# An antibody against the helices and strands of a glutaredoxin-related protein

An arginine on a helix of our target, a glutaredoxin-related protein from Bacillaceae, offered an antibody both a positive charge to pair with and a long flank to lean against. The starting antibody Fv used both. All structures and binding effects described here were computed, and none was measured.

Target sequence: MKIVLYSKENCCLCDEAKDILRELQVEWEEVDIYKDERLLERYHLMIPVIEMNGDIVAYGRIHKDVIRKRLQQIRSS

Starting Fv: VH: QVQLVQSGAEVKKPGASVKVSCKAFGYTSTDAYIHWVRQAPGQGLEWVGWIDLENGDTNYAQKFQGRVTMTRDTSISTAYMELSRLRSDDTAVYYCARLEPRLPDEAIWGQGTMVTVSS VL: DIQMTQSPSSVSASVGDRVTIACRASESVEIVLNWYQQRPGKAPQLLIYAAPTLGSGVPSRFSGSGSGTDFTLTINSLQPEDFATYYCQQTWADDKTFGGGTKLEIK

Backbone model:
């Protein structure tokens, strides 16, 4: 299962999102949108954005219950 | 310019299997998913499943679980969908679509493959 | 698993009209909902993802709204090229179900 967090530096909501992912004990790839103009164009008003298995599942203010429910719906071992 | 080219139309009898190919031209990256979507004549869209080109992980619609197999051969930039134990209501156009995870709005679709199942 | 119900199944409208298409999920899909446009004889194309987010190059007359179970696609100032069938799709669950479609006919 692949989790990507689209973020930037100096972002309080991004820090909250990372805390949630850490509490859920999942690994993720962190992507700074300011390093890619195509990502910046798409996500600068949405960050943080959480993508799981290629689908955007949450953005802005991230709620732990939403992420946990999505993880439970993915068949896991 | 990226292009997905699918294999040609198929006519099958009930109980047979079909394997549709989807070859990418202009792209060599494996950081993408291939989704398969079908559409029966005059009907709506129905999601079949996806395959992760990077690691080969798959996810199938519950309706097709046990009858569908998705594979890929990254050396020739080709994904495959095989559907077994065919029946007449599997008659549809089968589309492949390439989605890059980071750029969800830049999906590229194949031209579709008509699969006809008749006795 | 999650059933998606679109309404209406078809609509006729004039150029310049505002058209609204509804999509209802049998259970919450949060914000994980896409809208597609399919012109006759063509593959579908993504219009909107993550509920309100317009795809790149999609005209601003298209908008999406909603969360949870009730979603809406709106076309402001309908154009002749908008003649197509529109589908919603949830990607919240593993089984990425589509709605039944709404055929838009231009008077």

H: and L: mark the antibody's heavy and light chains, and residues without a prefix belong to the target. Numbering is sequential along each chain and follows no antibody scheme.

That arginine was Arg42, which faced the CDR-H3 loop alongside Arg38. Elsewhere, CDR-H2 acids paired with Lys2, while the light chain covered the strand around Ile56 and the helix carrying Arg70. Each candidate was built on the incumbent, the best design so far, and compared with it.

## The light chain and the C-terminal helix

Bearing the L:Asp94→Thr mutation, the binder was predicted to bind the target more strongly. The aspartate, in CDR-L3, had formed a salt bridge with Arg70. Threonine instead hydrogen-bonded to the backbone of Gln73 and to Ser77, against which it also rested. A small, neutral, polar side chain may suit this helix end better than a charge, which is costly to strip of water. H:Tyr33 lost its contact with Gly54, but the candidate became the incumbent.

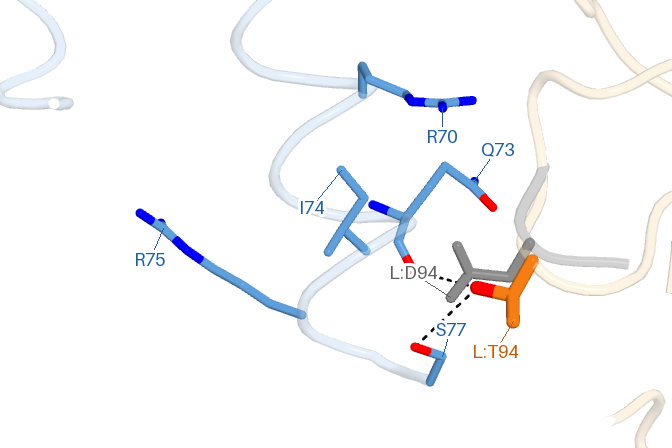
L:Asp94→Thr, with the old side chain in gray, the new one in orange, and target residues including Arg70, Gln73 and Ser77 in blue. Dashes in these pictures mark polar contacts in a single prediction; the description keeps to bonds found in a majority of the models.

With L:Pro52→Phe/L:Thr53→Met/L:Thr91→Val in place, the binder appeared in the model to roughly match the incumbent. In CDR-L2, phenylalanine reached Met46 and Tyr59, where proline had only grazed Tyr59, and methionine added Arg42 and Tyr43 to threonine's contact with Met46. In CDR-L3, valine still touched Asp55 but lacked the hydroxyl to hydrogen-bond with it. Gains and losses may have cancelled, and the mutations were not kept.

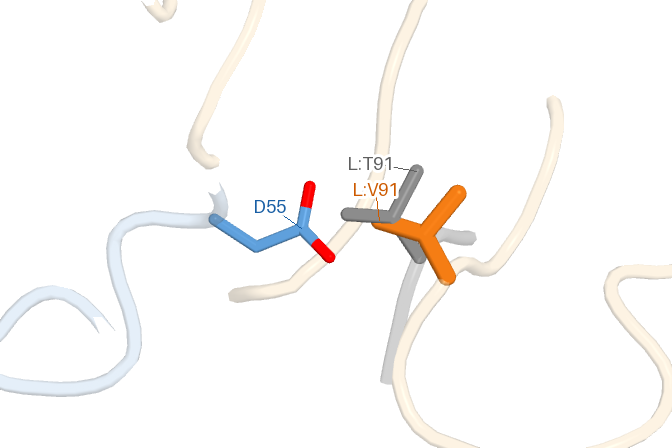
L:Thr91→Val beside the target's Asp55.

With H:Tyr33→Leu/L:Glu30→Thr/L:Thr94→Leu, the binder was expected to bind far less tightly. Previously, H:Tyr33 had rested on Asn53, L:Glu30 had touched Val66, and L:Thr94 had bonded to Gln73 and Ser77. A leucine side chain cannot make those hydrogen bonds, but the model could not place this candidate reliably, so no new contacts could explain the drop or single out a mutation. The incumbent stayed.

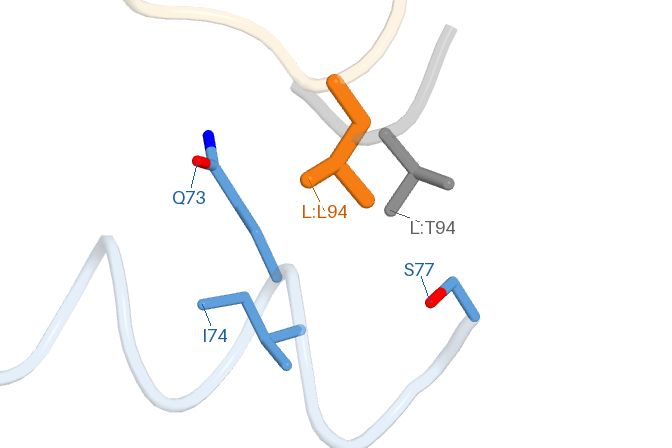
L:Thr94→Leu with the target's Gln73, Ile74 and Ser77.

## CDR-H3 and the neighbouring loops

For H:Pro101→Val, the model expected binding to hold. This CDR-H3 proline had only brushed Tyr6, Glu51 and Gly54. Valine made a backbone hydrogen bond to Tyr6, and other contacts appeared, including a salt bridge from H:Asp31 to Lys2. These brought no clear advantage, and the candidate was set aside.

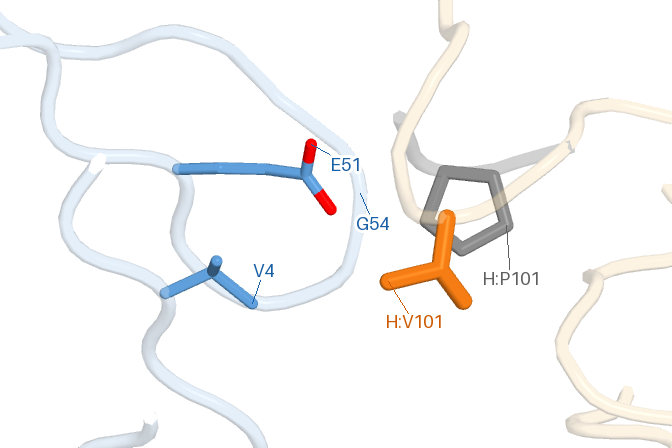
H:Pro101→Val with the target's Val4, Glu51 and Gly54.

Bearing H:Pro101→Val/H:Leu103→Arg/H:Pro104→Val, the binder was predicted to bind more strongly. Where H:Pro104 had skimmed Tyr43 and Ile56, valine settled against Glu51, Gly54 and Ile56, plausibly a good fit for a compact, branched side chain. H:Arg103 kept leucine's contact with Arg38, despite their like charges, but lost the one with Arg42. H:Val101 made only glancing contacts.

Since H:Val101 alone had changed little, the gain probably required at least one of the other mutations, though neither could be credited separately. All three passed into the new incumbent.

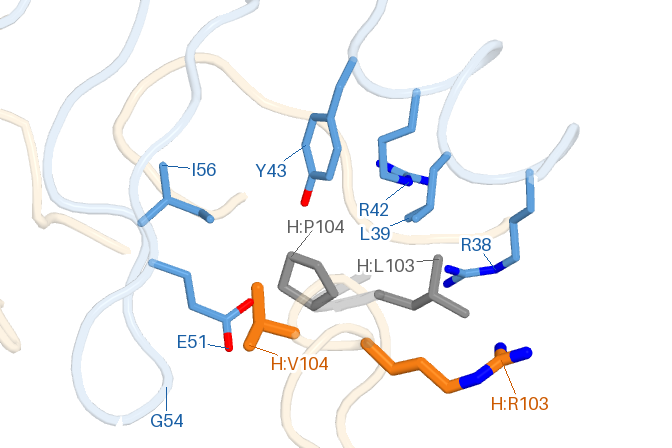
H:Leu103→Arg/H:Pro104→Val among target residues including Arg38, Arg42, Glu51, Gly54 and Ile56.

With H:Tyr33→Met/L:Thr53→Trp/L:Thr91→His in place, the modelled binder appeared to underperform the incumbent. Tryptophan spread across Tyr43, Met46, Ile56 and Tyr59, where threonine had hardly reached the target. Histidine preserved the hydrogen bond to Asp55, while methionine kept tyrosine's contact with Asn53 but lost Gly54. The contacts did not clearly explain the decline, and the candidate was dropped.

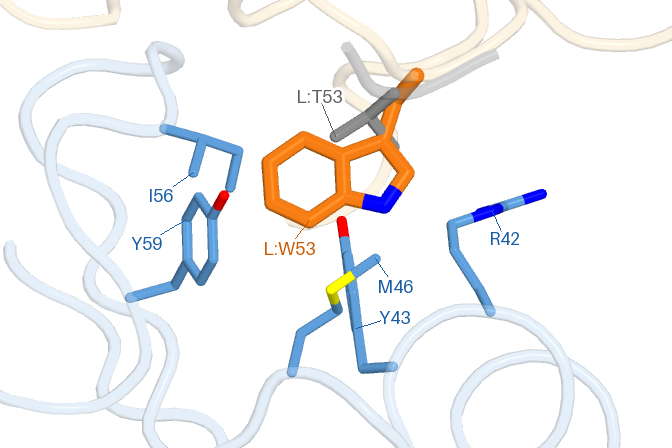
L:Thr53→Trp with the target's Arg42, Tyr43, Met46, Ile56 and Tyr59.

With H:Arg103→Trp, the binder was expected to bind less tightly. Tryptophan removed the positive charge beside Arg38 and lay against Arg38, Leu39 and Arg42. However, H:Arg102 lost its packing against Val4 and Glu29, and H:Val104 lost Glu51. Accommodating the bulky ring may have drawn the loop away from the strands. The arginine stayed.

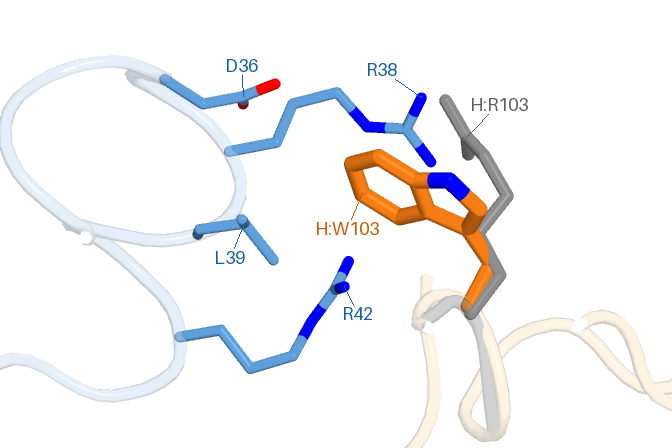
H:Arg103→Trp with the target's Asp36, Arg38, Leu39 and Arg42.

For H:Arg103→Gly, the model expected binding to fall. Glycine also removed the like charge, but made no lasting target contact. H:Arg102 again lost its packing against Val4 and Glu29, and H:Asp105 lost its salt bridge to Arg38. Because large and tiny replacements disturbed the same neighbour, H:Arg103 may have helped position the loop. It was retained.

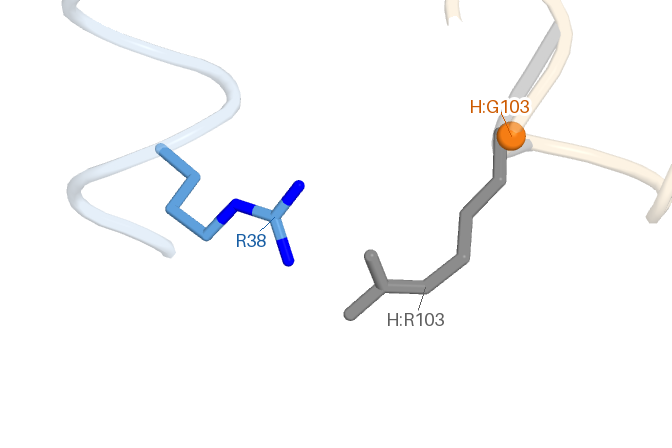
H:Arg103→Gly beside the target's Arg38.

## Around Arg42 and across the strands

Bearing L:Gly55→Ala, the binder was predicted to bind with essentially unchanged strength. This CDR-L2 position only grazed Arg42 before and after, so the extra methyl group apparently had little to do. The incumbent stood.

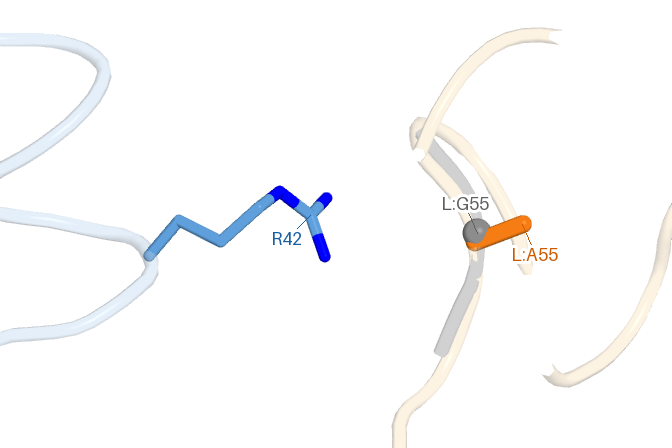
L:Gly55→Ala near the target's Arg42.

With H:Asn59→Ser/H:Arg102→His/H:Asp105→Gln in place, predicted binding fell short of the incumbent's. Serine lost asparagine's hydrogen bond to Ser77. Histidine touched Val4, Tyr6 and Val31, but replaced the salt bridge to Glu29 with a hydrogen bond. Glutamine stayed against Arg42 and bonded to Tyr43, giving up aspartate's salt bridges to Arg38 and Arg42. Lost charge pairing was a plausible cause, although L:Tyr49 also shed hydrogen bonds and no mutation was isolated. None was kept.

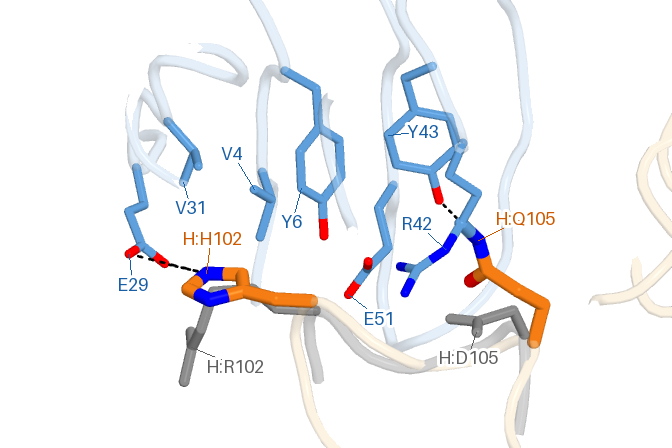
H:Arg102→His/H:Asp105→Gln among target residues including Val4, Tyr6, Glu29, Arg42 and Tyr43.

With H:Arg102→Lys/L:Gly55→Ala/L:Thr94→Asn, the binder was expected to bind about as tightly. Lysine reproduced arginine's packing and its salt bridge to Glu29. Asparagine, like threonine, bonded to the Gln73 backbone and touched Ser77, while alanine remained at the fringe of Arg42. Similar chemistry seemed to do similar work, and the incumbent was unchanged.

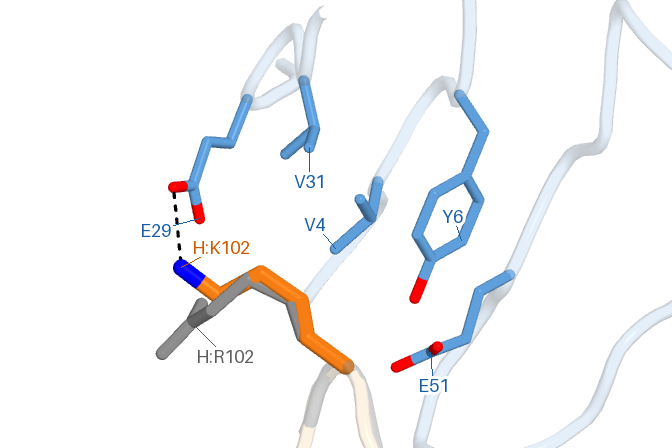
H:Arg102→Lys with the target's Val4, Tyr6, Glu29, Val31 and Glu51.

For H:Val104→Lys, the model expected binding to fall. Lysine left valine's site on Glu51, Gly54 and Ile56 for Asp36, Arg38 and Leu39, forming a salt bridge with Asp36. Meanwhile, H:Arg102 lost its packing and its backbone hydrogen bond to Glu51. The new charge pair apparently could not repay the lost fit against the strands, so valine stayed.

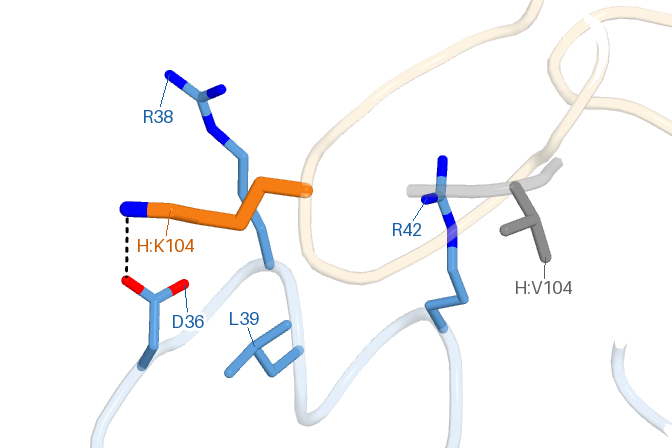
H:Val104→Lys, with the old binder laid onto the new pose, near the target's Asp36, Arg38, Leu39 and Arg42.

Bearing L:Thr53→Ser, the binder was predicted to bind with much the same strength. Threonine had brushed Arg42 and Met46, and serine brushed only Met46. The missing methyl group had probably contributed little, and the mutation was not adopted.

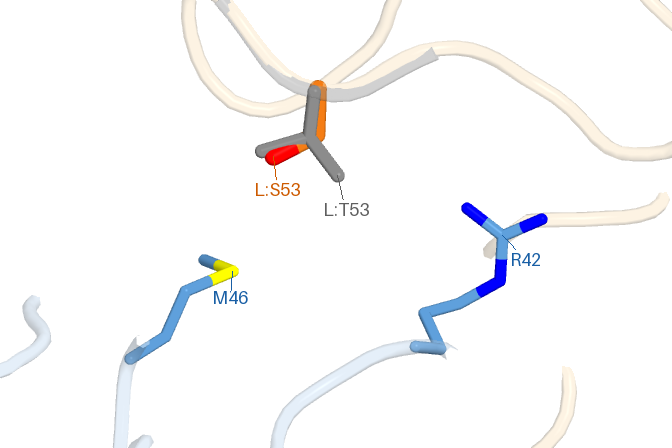
L:Thr53→Ser near the target's Arg42 and Met46.

With H:Arg102→Gly in place, the binder appeared in the model to underperform the incumbent. Glycine made backbone hydrogen bonds to Tyr6, Arg38 and Glu51, but had no side chain to cover Val4 or pair with Glu29. Together with the lysine and histidine candidates, this suggested a preference for a long, positively charged residue. The arginine was kept.

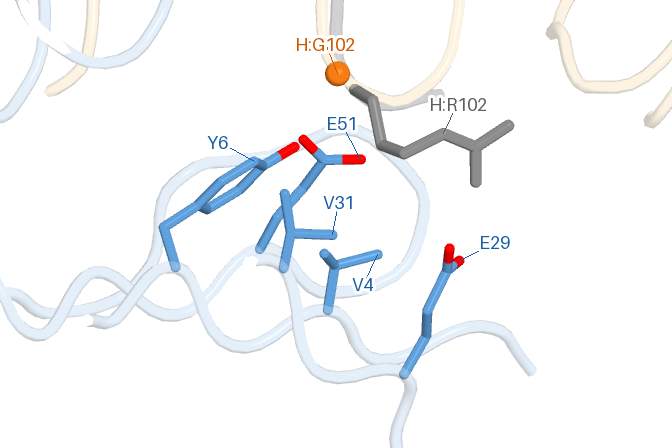
H:Arg102→Gly with the target's Val4, Tyr6, Glu29, Val31 and Glu51.

With H:Trp50→Gln, the binder was expected to bind about as tightly as before. The CDR-H2 tryptophan had rested on Asn53, whereas glutamine found no stable partner, and H:Tyr33 gained a contact with Lys2. Either the ring had added little or that new contact compensated. The incumbent remained.

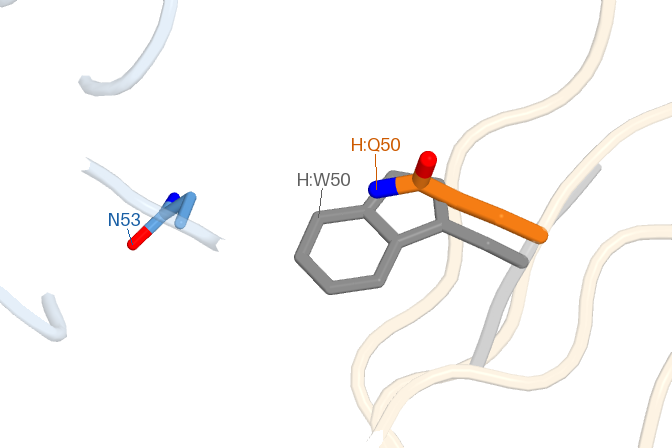
H:Trp50→Gln beside the target's Asn53.

## The whole interface

The best design overall carried L:Asp94→Thr together with H:Pro101→Val/H:Leu103→Arg/H:Pro104→Val. It was predicted to bind far better than the starting Fv, with a confidently modelled interface.

Final Fv: VH: QVQLVQSGAEVKKPGASVKVSCKAFGYTSTDAYIHWVRQAPGQGLEWVGWIDLENGDTNYAQKFQGRVTMTRDTSISTAYMELSRLRSDDTAVYYCARLEVRRVDEAIWGQGTMVTVSS VL: DIQMTQSPSSVSASVGDRVTIACRASESVEIVLNWYQQRPGKAPQLLIYAAPTLGSGVPSRFSGSGSGTDFTLTINSLQPEDFATYYCQQTWATDKTFGGGTKLEIK

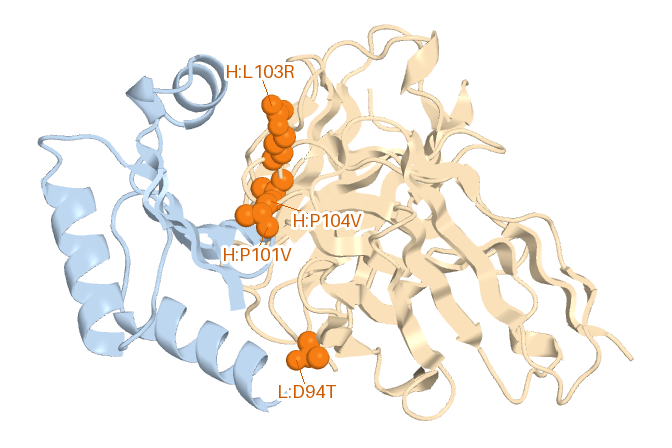
The final complex, with the target in pale blue, the binder in pale orange, and side chains that differ from the start as orange spheres.

The predictions favored a CDR-H3 that spanned the strands and the Arg38 helix. That meant a long, positive side chain at H:102, arginine or lysine, to cover Val4 and pair with Glu29, and a compact valine at H:104 against Glu51, Gly54 and Ile56. Arginine was preferred to tryptophan or glycine at H:103. An acid at H:105 suited Arg38 and Arg42, although it was only changed alongside other mutations.

On the light chain, the predictions favored a neutral hydrogen-bonding residue at L:94, threonine or probably asparagine, beside Gln73 and Ser77. L:Trp92 against the Arg70 helix and the heavy-chain acids around Lys2 also featured in the final interface, but were never varied. L:53, L:55 and H:50 each tolerated some change.

The changes to avoid were removing the side chain at H:102 or H:103, and placing tryptophan at H:103 or lysine at H:104. New contacts there brought no predicted benefit when CDR-H3 gave up its packing against the strands.